Mutating a minibinder against a dinitrogenase iron-molybdenum cofactor protein

The target is the dinitrogenase iron-molybdenum cofactor protein from Mycoplasmatota, or possibly one domain of it.

Target sequence: MLVVAIAVKDNLIAQHFGHCDYFKVYEVENNQIKNDYQIKNPPHQKGALPNFLYQNNINVVITGNLGEMAVNNLVNLGIEAIRGVEGQPEEIIKKYLNNTLESSNVICEEHQNHNH

Starting minibinder: SRVRDRFERLLGEMGGDPEQFRREWPAARAAGPVAFMEFLQAARENVQRLVKERGPENPELAERLNQGQTALLLEYQLELRAAVAAQ

A model of the two together, with the target as the first chain:
Amino acid sequence: MLVVAIAVKDNLIAQHFGHCDYFKVYEVENNQIKNDYQIKNPPHQKGALPNFLYQNNINVVITGNLGEMAVNNLVNLGIEAIRGVEGQPEEIIKKYLNNTLESSNVICEEHQNHNH
Amino acid sequence: SRVRDRFERLLGEMGGDPEQFRREWPAARAAGPVAFMEFLQAARENVQRLVKERGPENPELAERLNQGQTALLLEYQLELRAAVAAQ
């Protein structure tokens, strides 16, 4: 079973991974959604979010913006990070499942409007 | 592994390049978890292209290839999680 978390803010994919309202979680088997639920973003604690997702058995996290340090932390916990994604969670999960989701994991960071 | 061999066969049946995938695997694997995950993501992008171009002609093969790709990811994630748990 594959467990996919989408960071959500204001009913759209969150542009800041750590500042989302909640994660929309999809449990997927045989390329079909078997269950979906939400988990609230945990209290403010620097660096806690990758371990929180690990503890919730997340295999894949999808978000708008994500820094290289956060990607590395997630991967080292066995979580794939997909970044540079736009849209609503319901659209994003459908594109992921039919393998049409576009992401910018290899696009340079200036396209993501990072704060400096 | 049996998961990798199945993925390579499906990749070839869909018109991809399983020999290149097999050839690139050892170096990607040796470069560590971040580099290997990037290798798997690049393979996913190639699968996306093949499914878009060839999927309508053979939807069952496209579905099996997508499932094979997911199985590769899950197999690797289990290995990483086992290493994390051992530390």
């Amino acid at each position: 079973m594959l467990v996919v978390a989408i960071a959500v803010k204001d009913n759209l994919i969150a542009q800041h991974f750590g500042h989302c309202d909640y994660f929309k979680v999809y449990e997927v088997e045989n390329n079909q959604i078997k269950n979906d639920y939400q988990i609230k973003n945990p209290p403010h604690q620097k660096g806690a979010l990758p371990n929180f997702l690990y503890q919730n058995n997340i295999n894949v996290v999808i978000t708008g913006n994500l820094g290289e340090m956060a990607v590395n932390n997630l991967v080292n916990l066995g979580i794939e990070a997909i970044r540079g994604v736009e849209g609503q969670p319901e659209e994003i999960i459908k594109k992921y499942l039919n393998n049409t989701l576009e992401s910018s994991n290899v696009i340079c960071e200036e396209h993501q409007n990072h704060n400096h | 592994s049996r998961v990798r061999d199945r993925f390579e066969r499906l990749l070839g049946e869909m018109g991809g390049d399983p020999e290149q995938f097999r050839r690139e695997w050892p170096a990607a694997r040796a470069a560590g978890p971040v580099a290997f995950m990037e290798f798997l993501q690049a393979a996913r992008e190639n699968v996306q292209r093949l499914v878009k171009e060839r999927g309508p002609e053979n939807p069952e093969l496209a579905e099996r290839l997508n499932q094979g790709q997911t199985a590769l990811l899950l197999e690797y994630q289990l290995e990483l999680r086992a290493a994390v748990a051992a530390q």

Plausible as they may look, all the structures and binding effects here are computed predictions, not measurements.

The p.Gln41Met variant shows a large loss of predicted affinity. Gln41, on the binder's third helix, hydrogen-bonds to the target's Glu80 and the backbone of Ala81, both in a strand. Methionine has no amide to make those bonds and rests against target Asn105 instead, apparently a poor exchange. The starting design remains the parent sequence.

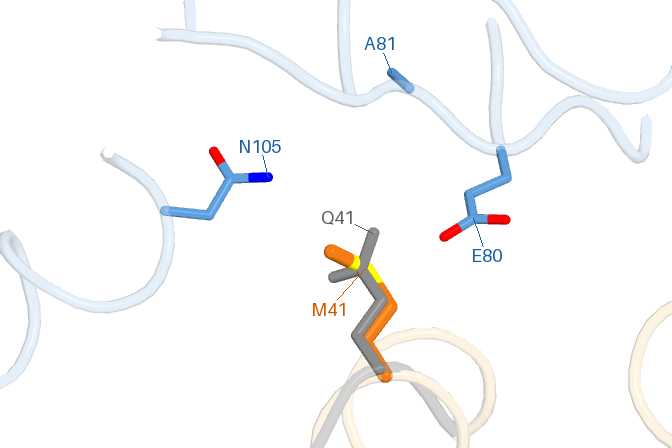
The p.Gln41Met site with Glu80, Ala81 and Asn105, showing the old side chain in gray, the new one in orange and target residues in blue. In every panel, a dashed line is a polar contact in that particular model; some don't hold up in repeat predictions, and the text doesn't count them.

When p.Arg44Phe is introduced into the parent sequence, predicted binding declines sharply. Arg44, one turn further along, forms a salt bridge with target Glu80. The variant cannot be placed reliably on the target, but an uncharged ring is probably a poor neighbor for that carboxylate.

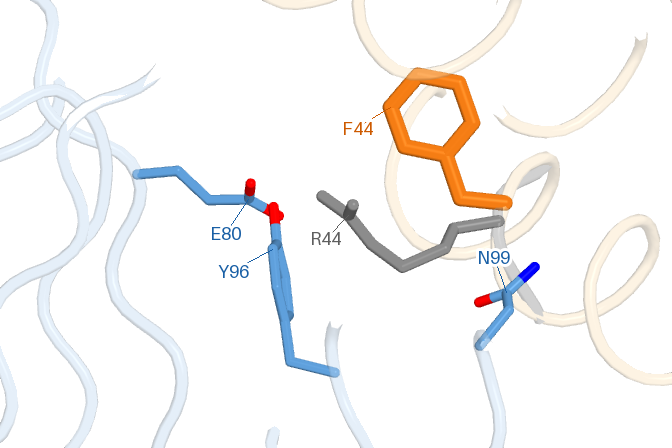
The p.Arg44Phe variant overlaid on the parent's pose, with target Glu80, Tyr96 and Asn99.

Modelled binding by the variant carrying p.Gln41His and p.Arg81Trp trails far behind the parent's. Besides the Gln41 bonds, this puts at risk the contacts of Arg81, on the binder's fourth helix, which lies against target Tyr54 and hydrogen-bonds to the Ile58 backbone. No trustworthy pose emerges, and either ring could be responsible.

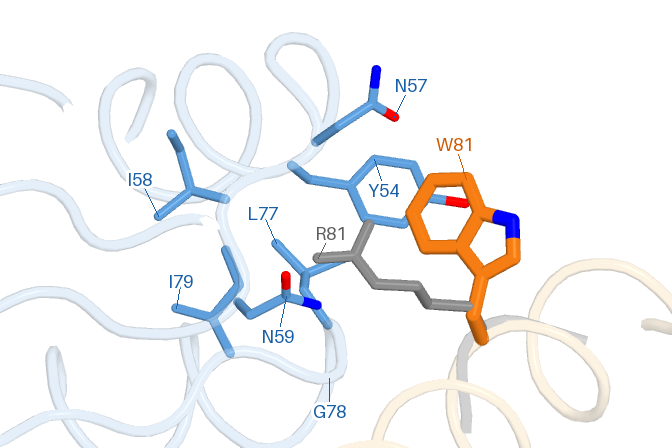
The p.Arg81Trp site overlaid on the parent's pose, with target residues including Tyr54, Asn57 and Ile58.

The p.Val34His form of the binder is expected to grip the target much less tightly. Val34, early in the third helix, sits against Asn72 and Val75 on a target helix. Histidine keeps both contacts and adds a hydrogen bond to target Asn76, so the contacts do not explain the loss.

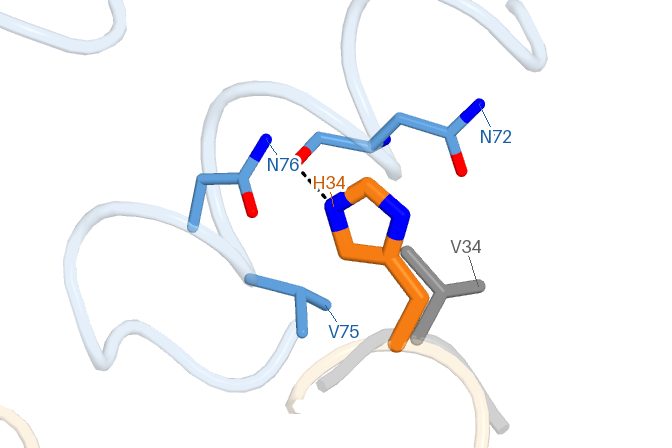
The p.Val34His site with target Asn72, Val75 and Asn76.

Under p.Val84Ala, the predicted interface becomes weaker. Val84, near the binder's C-terminus, nestles against target Tyr54 and Leu77, whereas alanine only grazes Tyr54 and Asn76. In this parent, the valine's two extra methyl groups seem to supply useful hydrophobic contact.

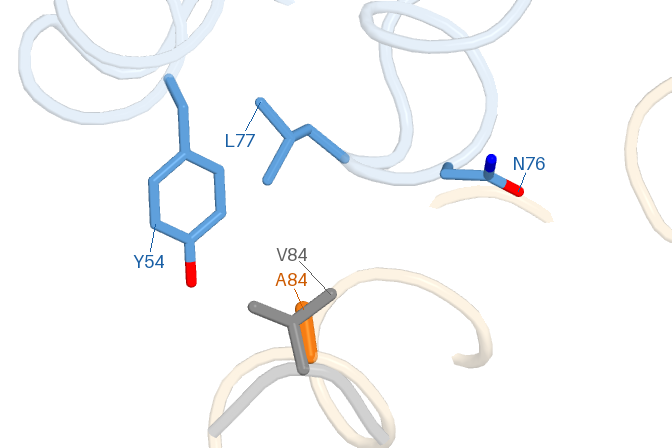
The p.Val84Ala site with target Tyr54, Asn76 and Leu77.

Pairing p.Gln41Asn with p.Leu74Asp brings a large loss of predicted affinity. Asparagine keeps the amide but is a carbon shorter, and it scarcely reaches target Glu80. Leu74, in the fourth helix, lies against target Leu2 and Asn59, while aspartate brings a charge to that partly greasy spot and only brushes Leu2. Binder Leu73 also leaves Glu80, and binder Gln77 loses hydrogen bonds to Asn59 and the Gly78 backbone. Both mutations may contribute.

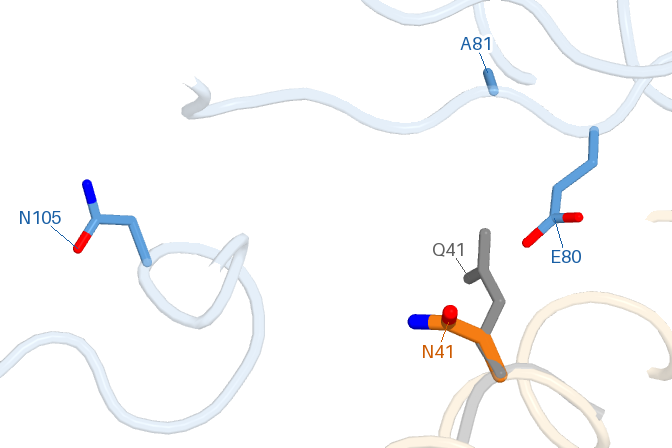
The p.Gln41Asn site with target Glu80, Ala81 and Asn105.

When p.Glu63Met and p.Gln77Leu enter the parent sequence together, computed binding falls steeply. Glu63 hardly meets target Asn30, but Gln77 hydrogen-bonds to the side chain of target Asn59 and the backbones of Asn59 and Gly78. Leucine cannot make such bonds, which makes it the likelier cause, although the mutations are not separated and the variant has no dependable pose.

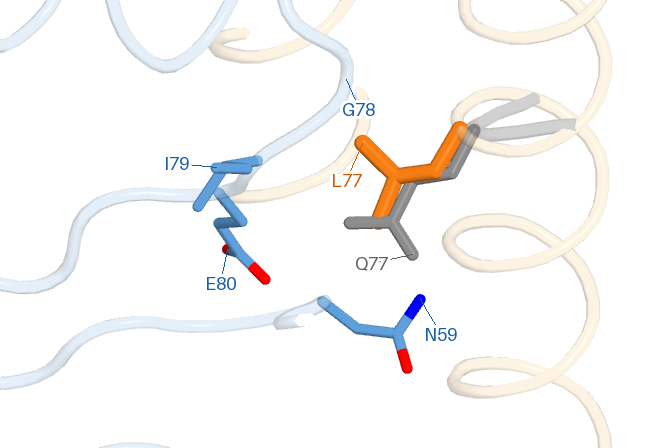
The p.Gln77Leu site overlaid on the parent's pose, with target Asn59, Gly78, Ile79 and Glu80.

Predicted binding by the p.Pro33Phe variant falls short of the parent's. Proline and phenylalanine alike only skim target Val75 and Asn76, so the ring adds little. Binder Val34 loses target Asn72, while new contacts form with target Met1, Asn31 and Tyr54. Proline often suits the beginning of a helix, and replacing it may shift how the binder sits.

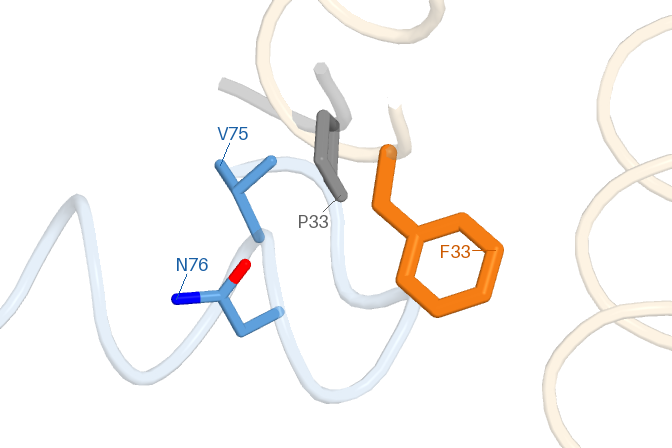
The p.Pro33Phe site with target Val75 and Asn76.

The p.Met37Leu form is predicted to hold the target far more loosely. Both side chains lie against target Val75 and Glu80 from the third helix. Yet binder Gln77 loses its hold on Gly78 and a hydrogen bond to Asn59, even as binder Arg81 gains one to the Tyr54 backbone. Branched leucine may fit less easily than flexible methionine, disturbing the neighboring helix.

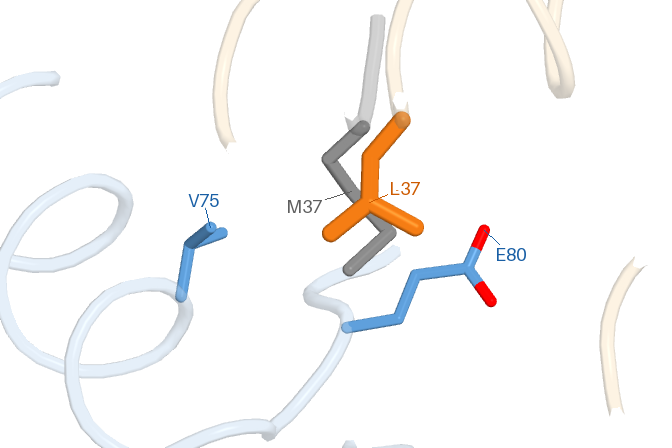
The p.Met37Leu site with target Val75 and Glu80.

Under p.Glu45Arg, the modelled interface becomes stronger. Neither residue at this third-helix position makes lasting contact with the target, so no direct interaction accounts for the gain. The charge reversal might suit nearby acidic target residues such as Glu80 and Glu102, but that is conjecture. This variant becomes the parent sequence.

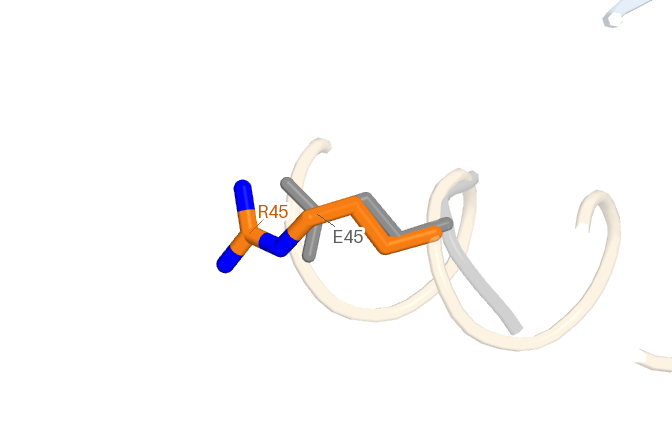
The p.Glu45Arg site, with no target residue near enough to draw.

The p.Pro33Leu variant suffers a large loss of predicted affinity. Leucine, like proline, makes only glancing contact with target Val75 and Asn76. Farther away, binder Leu74 leaves Leu2 and binder Gln77 loosens from Asn59 and Gly78, despite new bonds to target Tyr96 and Asn31. As with phenylalanine, the proline's influence looks indirect, perhaps through backbone shape.

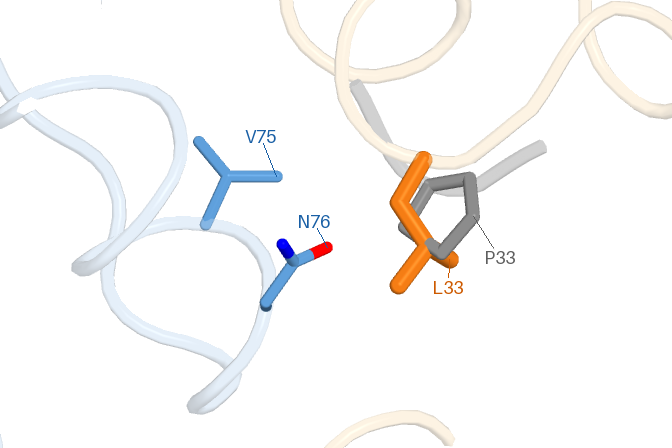
The p.Pro33Leu site with target Val75 and Asn76.

When p.Gln69Arg and p.Leu80Ile are introduced, predicted binding improves. Both lie in the fourth helix. Gln69 only brushes target Asn99, whereas Arg69 forms a salt bridge with target Glu80, which binder Arg44 gives up. Ile80 keeps the leucine's contact with target Gly78 and adds Leu77. Either the new charge pairing or the wider hydrophobic contact could be responsible, and both mutations pass into the parent sequence.

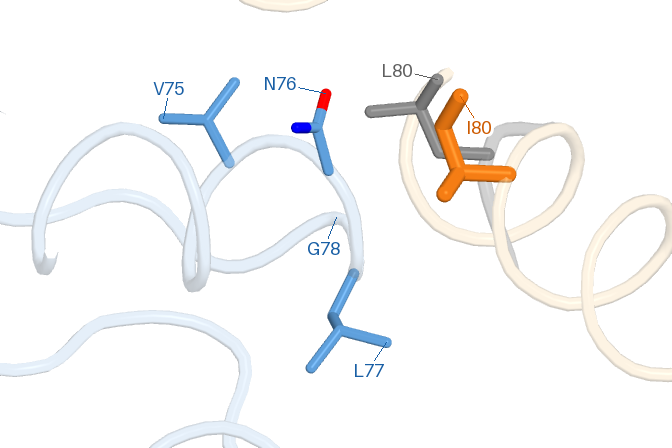
The p.Leu80Ile site with target Val75, Asn76, Leu77 and Gly78.

Computed binding by the p.Val84Ala variant of this new parent resembles that of the parent itself. Val84 now rests only on target Tyr54, which alanine still grazes. Binder Ile80 covers target Leu77, and that may be why a previously costly mutation is tolerated. The parent keeps its valine.

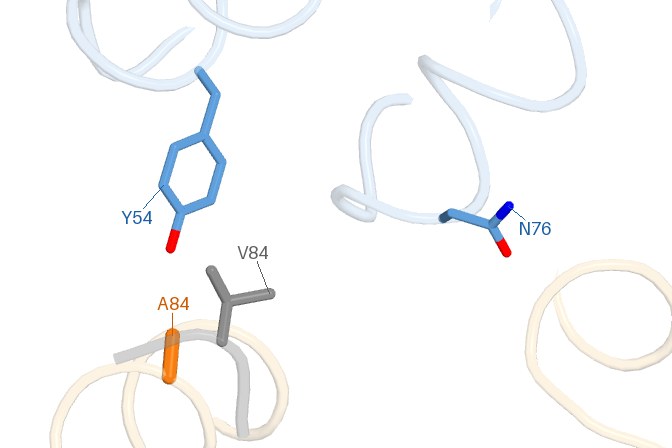
The p.Val84Ala site with target Tyr54 and Asn76.

The form carrying p.Gln48Lys and p.Glu63Ala is expected to grip about as tightly as the parent. Lys48, in the third helix, retains the glutamine's contact with target Asn99 and its bond to the Leu101 backbone. It loses a bond to the Asn99 backbone but gains contact with Thr100 and a salt bridge with Glu102. Ala63 gives up only faint contacts with target Asn30 and Asn31. The changes may simply balance, and neither is kept.

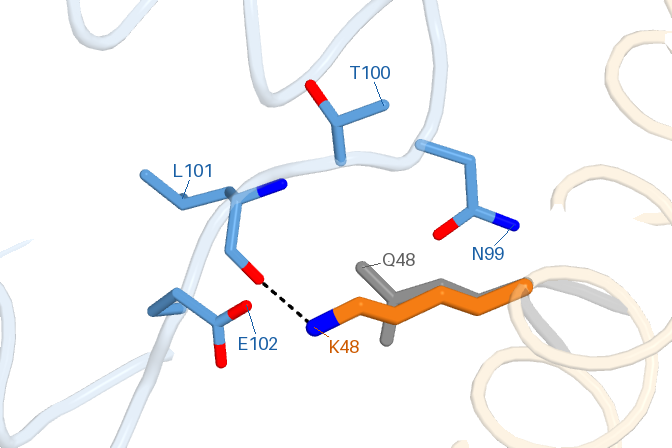
The p.Gln48Lys site with target Asn99, Thr100, Leu101 and Glu102.

Under p.Leu73Val, the predicted interface is essentially neither stronger nor weaker. Valine reaches target Glu80 from the fourth helix as leucine does, so the smaller hydrophobic side chain seems sufficient. The parent is unchanged.

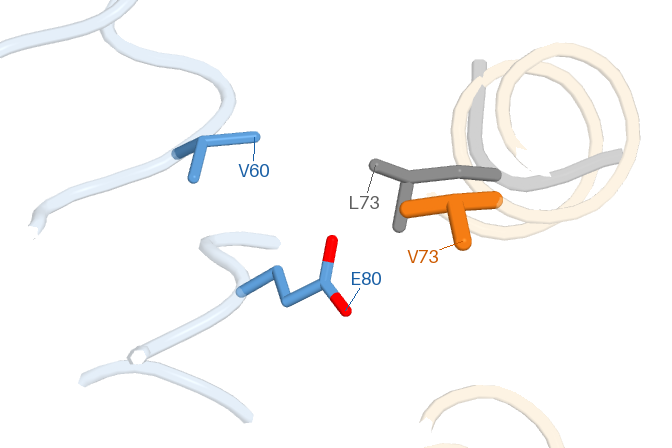
The p.Leu73Val site with target Val60 and Glu80.

The p.Ile80Val variant comes out about level in predicted affinity. Valine preserves the beta branch and the contacts with target Leu77 and Gly78, suggesting that isoleucine's extra carbon matters little. Ile80 stays.

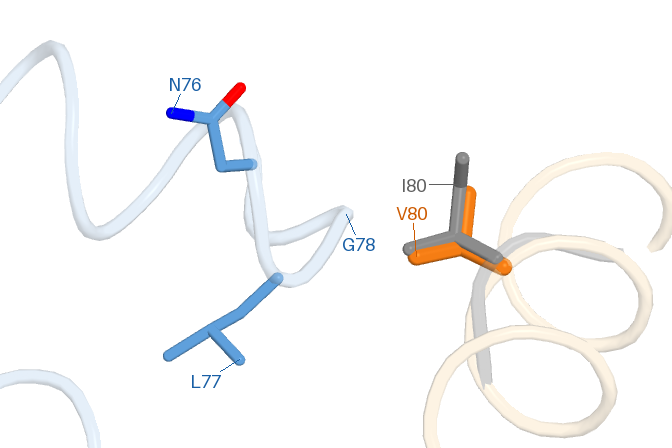
The p.Ile80Val site with target Asn76, Leu77 and Gly78.

When p.Leu74Asn is made in the parent sequence, modelled binding declines. Asparagine abandons the leucine's contacts with target Leu2 and Asn59 and just skims Met1. Taken with the earlier aspartate variant, this suggests that the patch prefers a nonpolar partner, even over an uncharged polar one of similar size.

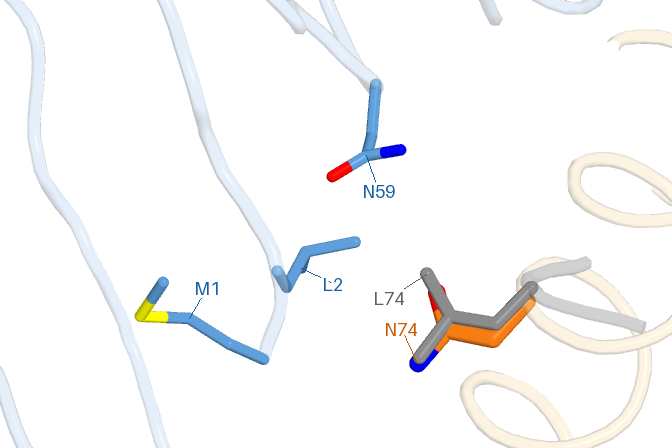
The p.Leu74Asn site with target Met1, Leu2 and Asn59.

Predicted binding by the p.Val47Gln variant is much like the parent's. Both residues only brush target Asn99 from the third helix. Binder Asn66 loses its hydrogen bond to Asn99 at no evident cost, and the mutation is not retained.

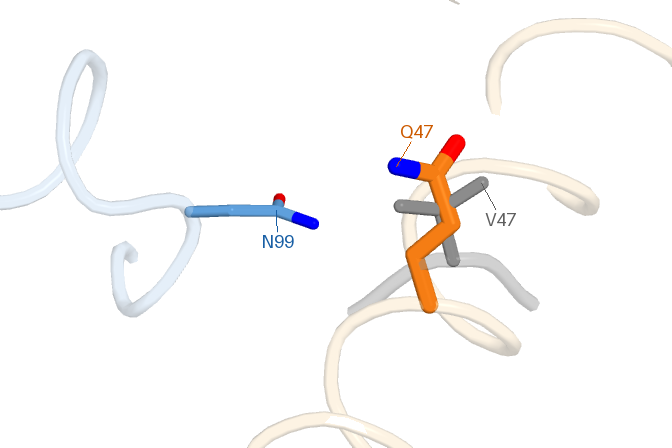
The p.Val47Gln site with target Asn99.

The p.Gln77Ser form is predicted to grip the target more tightly. Serine's hydroxyl preserves hydrogen bonding to target Asn59 and the Gly78 backbone, while the glutamine's packing and its bond to the Asn59 backbone disappear. Binder Arg44 takes back the Glu80 salt bridge from Arg69, Val47 settles against target Asn99, and the Asn66 backbone bonds to target Asn31. Binder Gln48 loses its bond to the Asn99 backbone, and Leu74 leaves Asn59. The smaller polar side chain may let the helices seat better, and it is carried forward.

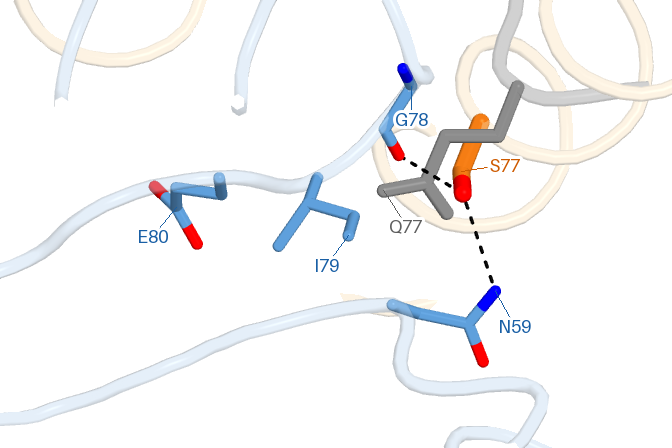
The p.Gln77Ser site with target Asn59, Gly78, Ile79 and Glu80.

The best design overall combines p.Glu45Arg, p.Gln69Arg, p.Gln77Ser and p.Leu80Ile. Its interface is modelled with confidence, and its predicted binding is far better than that of the starting design.

Final minibinder: SRVRDRFERLLGEMGGDPEQFRREWPAARAAGPVAFMEFLQAARRNVQRLVKERGPENPELAERLNQGRTALLLEYSLEIRAAVAAQ

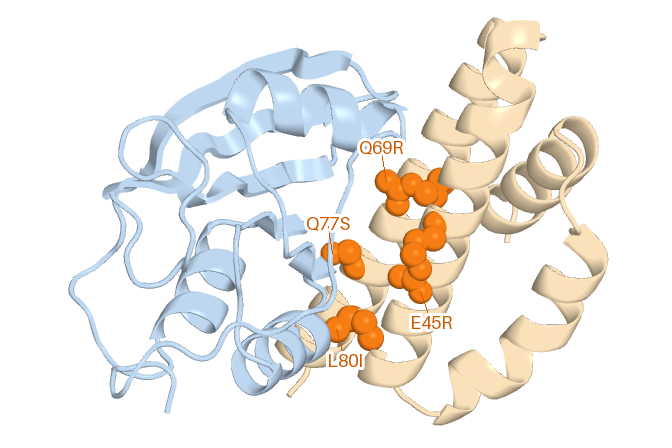
The final complex, with the target in pale blue, the binder in pale orange and the mutated side chains as orange spheres.

The predictions favor a binder whose third and fourth helices surround the target's Glu80 and Ala81. That calls for methionine at binder position 37, a full-length glutamine at 41 to reach the Ala81 backbone, and an arginine paired with Glu80, finally Arg44. Binder Arg69 then bonds to target Tyr96 and Asn99, and Gln48 to the Leu101 backbone. At the target's Asn59 and Gly78, a small hydrogen-bonding residue at binder position 77 does best, and arginine is preferred to glutamate at 45 despite making no steady contact.

Around this polar center, the models favor hydrophobic side chains: binder Leu74 against target Met1 and Leu2, isoleucine or valine at 80 against Leu77 and Gly78, and Val84 beside Arg81 at Tyr54. Positions 47, 48, 63 and 73 tolerate the changes tried, as does 84 in the later parent. The things to avoid are replacing Pro33 with a bulky hydrophobe, histidine at 34, leucine at 37, an aromatic ring at 44, polarity at 74 and loss of Gln41. An extra hydrogen bond or salt bridge is no guarantee of better predicted binding.